Mutating a nanobody against a fungal eIF4E

The nanobody in this study covered a patch of fungal eukaryotic translation initiation factor 4E (eIF4E), the protein that recognizes the mRNA cap. The patch comprised a loop bearing histidine and proline, a helix with exposed leucines, and an acidic stretch just beyond it. All complexes described here were modelled, and every binding outcome was predicted from them rather than measured.

Target sequence: MTEQETRPVVQEQNSHAISQESSPIDSEVKTVFHDPKNYNVKHPLQNTWTLWFDNPSKKPNAASWSENLKQIVSVNTVEDFWGVYNNIVKVNHLEVTTNYHIFKKGIRPEWEDPANAKGGKFSIQFPRNRTSETINERWLNLILHMLGEQFKYEDEICGAVVSVRKVFYRIALWIKSSEKNERIETIGRQLKGVLSVEKPVVVEFIPHGDSASKSGEKRFTI

Starting nanobody: QLQLVESGGGLVQPGGSLRLSCEASGFTFSSSNMGWYRQAPGKQRELVAFIGKKGKTTYADSVKGRFTISRDNAKNTVYLQMNSLRPEDTAIYYCATLRIVLGPRPGFVPYWGKGTPVTVSS

Computed backbone of the complex, before any changes:
Amino acid sequence: MTEQETRPVVQEQNSHAISQESSPIDSEVKTVFHDPKNYNVKHPLQNTWTLWFDNPSKKPNAASWSENLKQIVSVNTVEDFWGVYNNIVKVNHLEVTTNYHIFKKGIRPEWEDPANAKGGKFSIQFPRNRTSETINERWLNLILHMLGEQFKYEDEICGAVVSVRKVFYRIALWIKSSEKNERIETIGRQLKGVLSVEKPVVVEFIPHGDSASKSGEKRFTI
Amino acid sequence: QLQLVESGGGLVQPGGSLRLSCEASGFTFSSSNMGWYRQAPGKQRELVAFIGKKGKTTYADSVKGRFTISRDNAKNTVYLQMNSLRPEDTAIYYCATLRIVLGPRPGFVPYWGKGTPVTVSS
């Protein structure tokens, strides 16, 4: 019998957490109940999200500096997201100096984009020597939280960035506004929980350059 | 325990109307995206209509203009109003939602109702 491996529509085989989270777990019965007709059912996301990659350390020749930032793909279903995620290099295996970006369709992962220009970002740096085994989980938890629109003020969300540097990983969440208020602080607290941030790691909010120069807002800690 | 219970299916003549209901329990309905899907005999299950928690709707091309999805958060219920029904709308109609699971093995977890049959026939 050459039935497909049990590809969970949402998680690898029975994506539902193994612990009966979403469906009954019975090892011999799972393959029998796997139905190709239901395997291809797609579940829409609220927004379309675009994945980007860049590596600034591999500069192109002088004629094409913008080639470092590459748009990989846009997804608007859960299944399309997993098709992409399962087939790209995971964060802990990325080269130093590289970044992944995932932003709502139509927003470039640059602070000069009109949606970002008056905003800012939450920034979290994890020590690379102690985080390599958990960074993929942390990044993926943030991605799913965003795609599922679970932030209380999801309209504020522009996208997120994970960066690999020599001694740390950085995760950043970009939002449209930069004035310190209850909304930004709520987003920050949710982010802290989603990423399982614990001392001494901190969550900082940093207005983008244009916002900082106009508003006088300073970075602050969540 | 999460439950989705569909109702309102039945036999109807072409051109007629039906209103499907899906009553939800065991999760925070007002924070969830909801969908109606259908599966005709011998065919793959397909999305019919989607409604996001903020009311964004999406429809399959085959039902645009004839079907309307709506929700009533006070009653934890999502509806599918089906007008101008055609024989090709014959199928079992399923209510669905996704939950998000975070942690070591994060994912989207779909939940389905048992379905309500709709037959459009003279």
């Amino acid at each position: 019998m050459t039935e497909q491996e049990t590809r969970p529509v949402v998680q690898e085989q029975n994506s539902h957490a193994i612990s009966q989270e979403s469906s009954p777990i019975d090892s011999e019965v799972k393959t029998v109940f796997h139905d190709p007709k239901n395997y291809n059912v797609k579940h829409p996301l609220q927004n379309t999200w675009t994945l980007w990659f860049d590596n600034p350390s591999k500069k192109p020749n002088a004629a094409s500096w913008s080639e470092n930032l590459k748009q990989i793909v846009s997804v608007n279903t859960v299944e399309d997201f997993w098709g992409v995620y399962n087939n790209i290099v995971k964060v802990n295996h990325l080269e130093v100096t590289t970044n992944y970006h995932i932003f709502k369709k139509g927003i470039r992962p640059e602070w000069e984009d009109p949606a970002n220009a008056k905003g800012g970002k939450f920034s979290i740096q994890f020590p690379r020597n102690r985080t390599s085994e958990t960074i993929n989980e942390r990044w993926l938890n943030l991605i799913l939280h965003m795609l599922g629109e679970q932030f209380k003020y999801e309209d504020e969300i522009c996208g997120a960035v994970v960066s690999v540097r020599k001694v740390f990983y950085r995760i950043a969440l970009w939002i449209k506004s930069s004035e310190k208020n209850e909304r930004i602080e709520t987003i920050g607290r949710q982010l802290k929980g989603v990423l399982s941030v614990e001392k001494p790691v901190v969550v900082e909010f940093i207005p983008h350059g244009d916002s900082a120069s106009k508003s006088g807002e300073k970075r602050f800690t969540i | 325990q999460l439950q989705l219970v569909e109702s309102g299916g039945g036999l109807v003549q072409p051109g007629g109307s039906l209103r499907l209901s899906c009553e939800a329990s065991g999760f925070t309905f007002s924070s969830s995206n909801m969908g109606w899907y259908r599966q005709a005999p011998g065919k793959q299950r397909e999305l019919v209509a989607f409604i996001g928690k903020k009311g964004k709707t999406t429809y399959a091309d085959s039902v645009k203009g004839r079907f309307t999805i709506s929700r009533d958060n006070a009653k934890n219920t999502v509806y599918l109003q089906m007008n101008s029904l055609r024989p090709e709308d014959t199928a079992i109609y399923y209510c669905a939602t996704l939950r998000i699971v975070l942690g070591p093995r994060p994912g989207f977890v779909p939940y389905w109702g048992k379905g309500t049959p709709v037959t459009v026939s003279s």

Residues are numbered sequentially along each chain, not by an antibody scheme. At the start, the binder's framework and its second binding loop, CDR2, lay along the target loop from V41 to Q46, and CDR2 lysines reached target E149 and E154. The third binding loop, CDR3, covered the target helix around N141 and L144. Each design was made from the template, meaning the best design so far, and compared with it. Mutations came in pairs, so their separate effects could only be inferred.

Design 1. P104->D/R105->K changed neighbouring CDR3 residues that had only grazed target E137 and Q11, respectively. The design ranked lower, and the template was kept. The binder shifted, and neither new residue held a steady contact. An aspartate near the acidic target E137 may have been unfavorable.

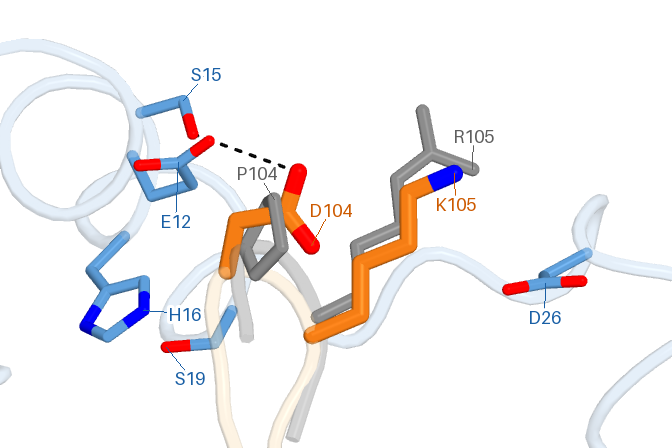
P104->D/R105->K near target E12, H16 and S19, with the old binder laid onto the new pose, old side chains gray, new ones orange and target residues blue. In every panel, a dashed line is a polar contact in that particular model; the text counts only contacts that most of the models share.

Design 2. F50->Y/G107->K altered a CDR2 ring resting on target P44 and a CDR3 glycine that brushed target Q11, W82 and L144. The predicted effect was about neutral, and neither mutation was kept. In a shifted pose, binder Y50 still met target P44 and added Q46, while binder K107 skimmed target W82 and L144. Tyrosine probably preserved the fit of an aromatic face against proline.

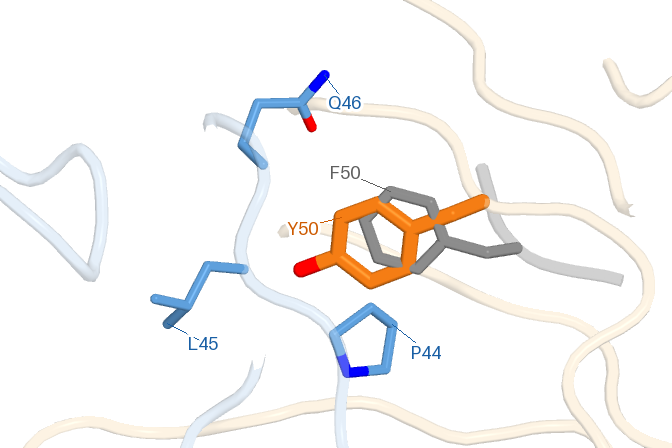
F50->Y beside target P44, L45 and Q46.

Design 3. V101->G/P104->A trimmed CDR3 residues in faint contact, the valine with target E21 and L144 and the proline with target E137. This design was far inferior by the score. Binder G101 stayed near target L144, and the A104 backbone hydrogen-bonded to target E137, but binder L98 lost target H43 and binder P106 lost target N141. Valine and proline both restrict the backbone, so they may have been shaping the loop for their neighbours.

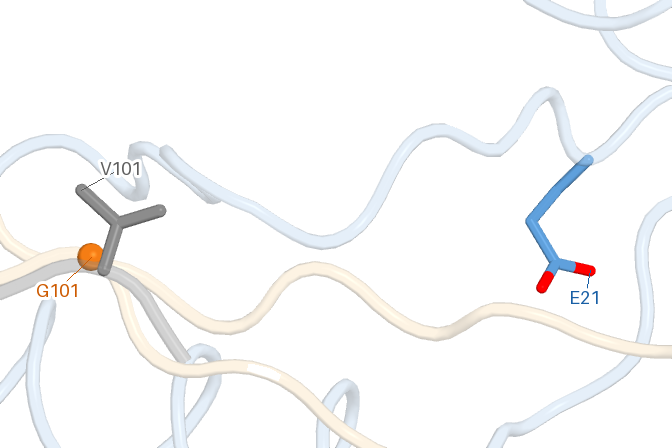
V101->G shown with target E21.

Design 4. F50->H/P104->V replaced the ring on target P44 and the proline at the edge of target E137. It ranked far lower. The new residues kept those same partners, but the binder moved and its P106 came off target N141. A more polar ring, a less rigid CDR3, or both could have been responsible.

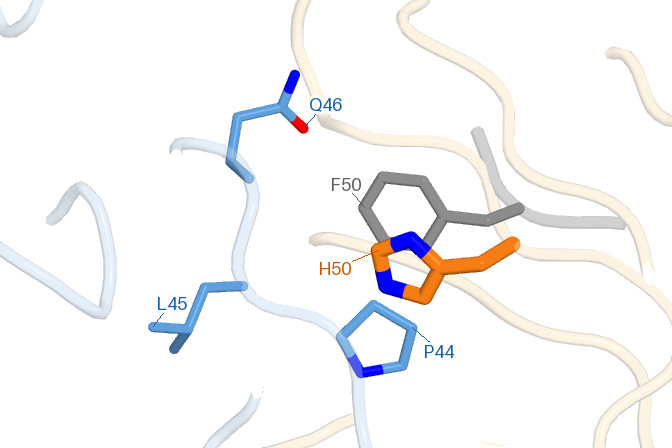
F50->H beside target P44, L45 and Q46.

Design 5. F50->R/K53->R put arginines into CDR2. Binder F50 had covered target P44, while binder K53 had lain against target E149 and E154 and hydrogen-bonded to the E149 backbone. The predicted effect was strongly negative. The binder could not be placed reliably, leaving no contacts to explain the result, though a charged group would plausibly be a poor cover for proline.

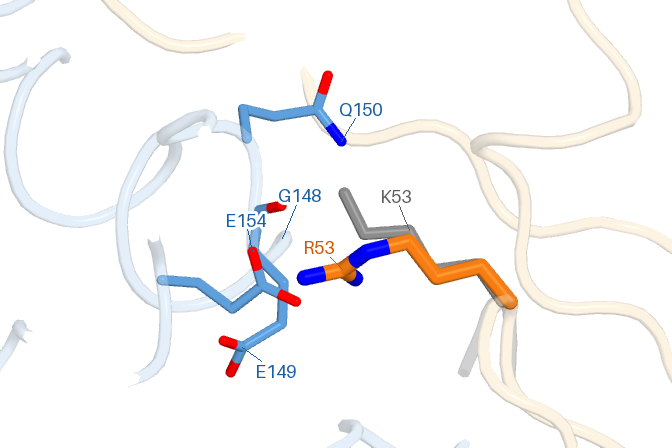
K53->R laid onto the earlier design's pose, near target E149, Q150 and E154.

Design 6. G52->L/P110->L introduced leucines where a CDR2 glycine had grazed target Q46 and a CDR3 proline had grazed target H43. The design ranked far higher and became the template. The binder took a different pose, with its L52 against target P44 and Q46 and its L110 forming a backbone-to-backbone hydrogen bond with target S19. Leucine probably filled space that glycine had left empty, and replacing proline supplied a backbone NH. Either change could have driven the gain.

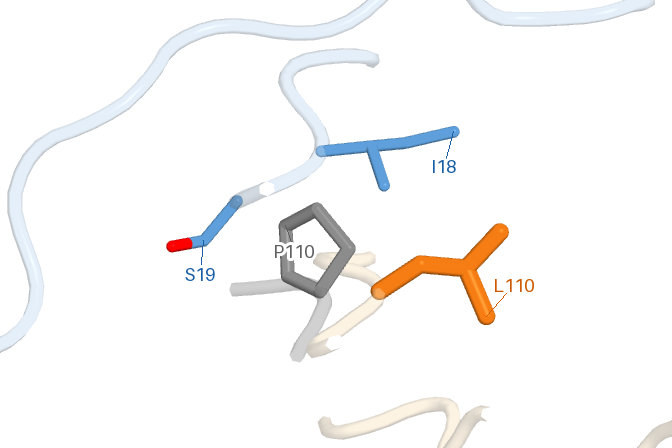
P110->L near target I18 and S19, with the old binder laid onto the new pose.

Design 7. F50->T/K56->F changed a ring that now sat on target H43 and P44, and a lysine hydrogen-bonded to the backbone of target L45. By the score, the result was far inferior. In a shifted pose, binder T50 scarcely reached target P44, while binder F56 leaned on that proline without the hydrogen bond. A ring at a new position apparently could not make up for the original ring and polar contact.

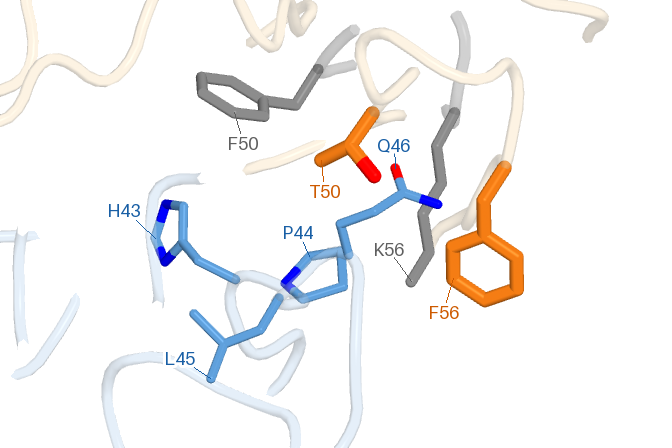
F50->T/K56->F along target H43, P44, L45 and Q46.

Design 8. R105->Y/V109->I replaced a CDR3 arginine with no lasting partner and a valine that rested on target S19. The predicted effect was negative. After a shift in pose, binder Y105 only brushed target R7 and E12, and binder I109 only brushed target Q13 and A17. Trading settled packing for glancing contacts may explain the decline.

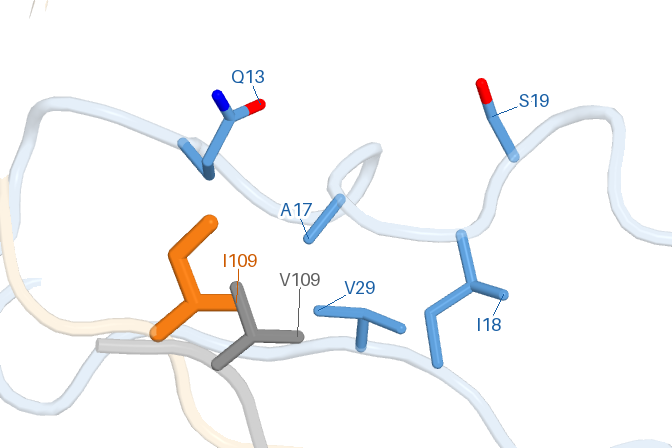
V109->I among target Q13, A17, I18 and S19.

Design 9. L52->K/V109->W exchanged the leucine on target P44 and Q46 and the valine on target S19. It ranked far below the template. The binder sat differently, with its K52 touching target Q46 alone and its W109 against target I25 and D26. Lost nonpolar cover on target P44 may have mattered, as may the bulk of tryptophan.

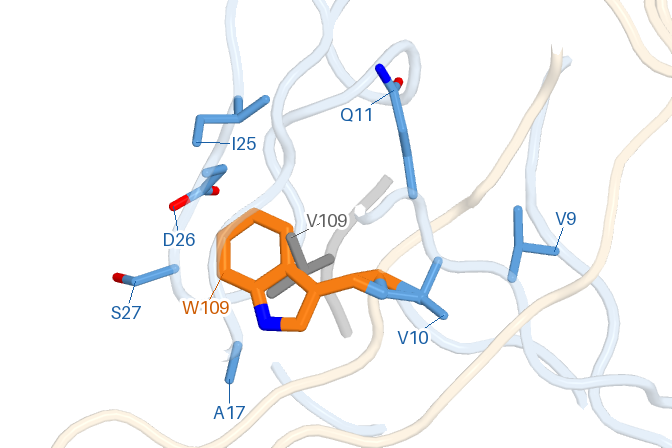
V109->W with target Q11, A17, I25 and D26.

Design 10. I100->V/G107->A shortened a CDR3 side chain lying against target L144, G148 and Q150, and added a methyl group where glycine had skimmed target W82 and L144. The predicted effect was positive, and both mutations joined the template. Binder V100 retained target L144 and Q150, while binder A107 met target H16. As the pose shifted, binder K53 gained a salt bridge to target E154 and binder F108 left target W82. The benefit may have come from this reseating as much as from the new methyl contact.

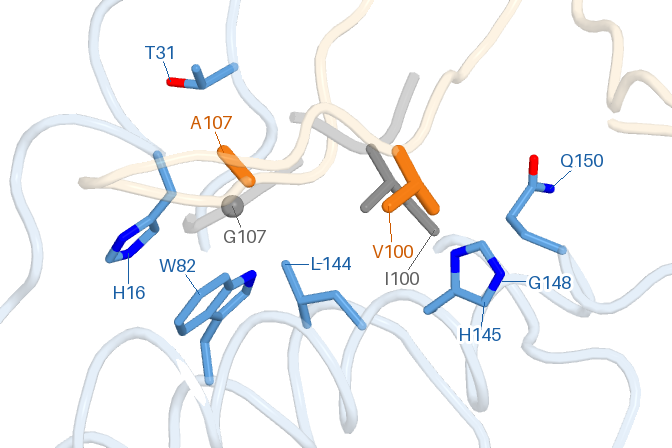
I100->V/G107->A with target H16, W82, L144, G148 and Q150.

Design 11. T58->E/V100->W changed a CDR2 threonine on target P44 and the valine on target L144 and Q150. The design was far inferior by the score. Binder E58 still touched target P44, and binder W100 contacted target L144, G148 and Q150, with a hydrogen bond to the L144 backbone. However, binder L98 lost target H43 and binder P106 lost target L144. The large ring may have displaced its neighbours, and a charge beside proline may have added to the cost.

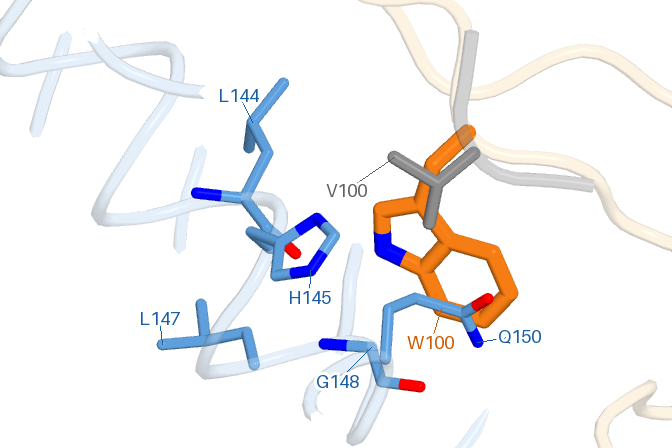
V100->W beside target L144, G148 and Q150.

Design 12. K53->I/P106->L replaced the lysine that bonded to the target's E149 backbone and E154 side chain, and the proline seated on target L140, N141 and L144. It ranked far lower. No dependable pose emerged, so the new contacts were unknown. Isoleucine could make neither polar interaction, and leucine lacked proline's rigidity, so both anchors may have suffered.

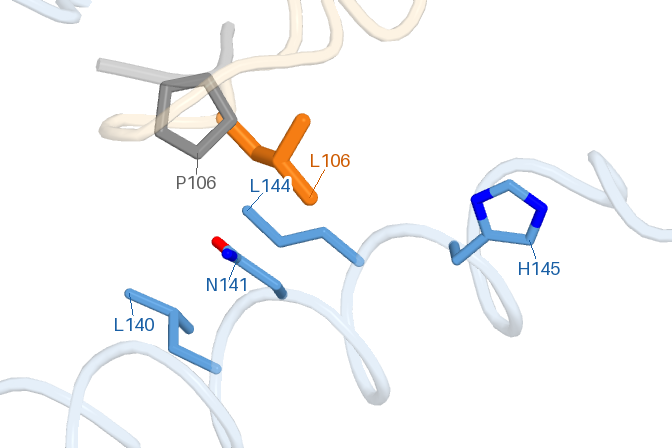
P106->L beside target L140, N141, L144 and H145.

Design 13. T58->M/F108->R altered the threonine on target P44 and a CDR3 ring lying against target V78 and L144. The predicted effect was strongly negative. In a different pose, binder M58 contacted target V41 and P44, while binder R108 merely grazed target E12. The likeliest reading was that arginine suited the hydrophobic patch poorly, although methionine could have contributed.

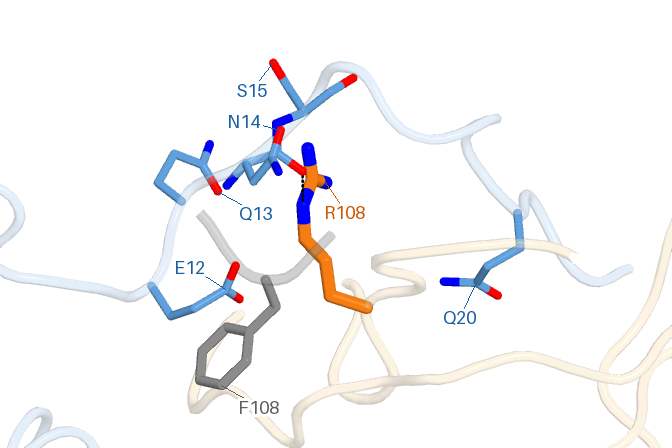
F108->R near target E12, Q13 and S15, with the old binder laid onto the new pose.

Design 14. K54->R/L110->P changed a lysine that touched target Q46 and formed salt bridges with target E154 and D155, and restored proline where leucine by then had no steady contact. The design ranked lower and was not kept. Binder R54 lay on target Y153, close to the like charge of target R183, and binder P110 brushed target H43. The pose shifted, and binder K56 lost its hydrogen bond to target L45. Keeping the positive charge had not kept the salt bridges, perhaps because of arginine's different reach, or because proline moved the binder.

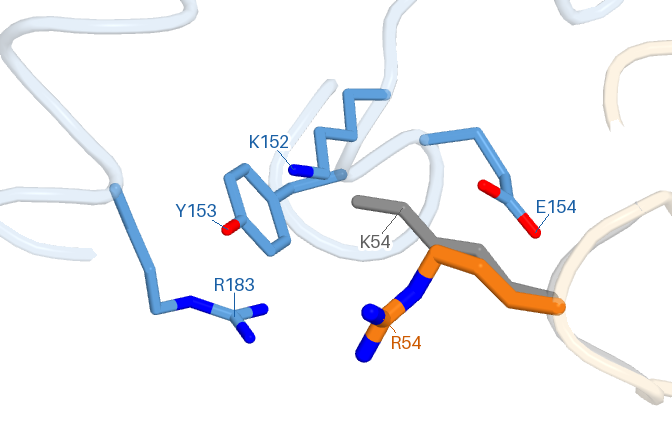
K54->R near target Y153, E154 and R183, with the old binder laid onto the new pose.

The best overall was design 10, which carried G52->L/I100->V/G107->A/P110->L. It ranked far higher than the start, and its interface was predicted with confidence.

Final nanobody: QLQLVESGGGLVQPGGSLRLSCEASGFTFSSSNMGWYRQAPGKQRELVAFILKKGKTTYADSVKGRFTISRDNAKNTVYLQMNSLRPEDTAIYYCATLRVVLGPRPAFVLYWGKGTPVTVSS

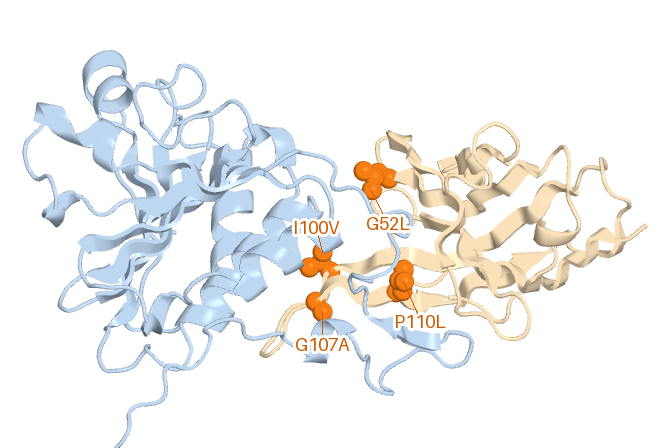
The whole final complex, with the target pale blue, the binder pale orange and the side chains that differ from the start as orange spheres.

On the target's H43 to Q46 loop, the predictions favored an aromatic ring at binder position 50, phenylalanine or possibly tyrosine, and a nonpolar leucine at 52. Binder Y37, L47, T58 and L98 completed that cover, with K56 bonding to the target backbone. At the acidic stretch of target E149, E154 and D155, they favored lysines at binder positions 53 and 54.

Over the helix around target L144, they favored a hydrophobic, well-shaped CDR3: compact valine at 100, proline at 106 and phenylalanine at 108. Binder L102 and the G103 backbone met target N141, and a small alanine at binder position 107 reached target H16.

Within the limits of paired mutations, the predictions argued against charges at binder positions 50, 52, 58 and 108, tryptophan at 100 or 109, and a return to proline at 110. They also argued against replacing binder V101 or P104, which touched little of the target but may have held CDR3 in shape.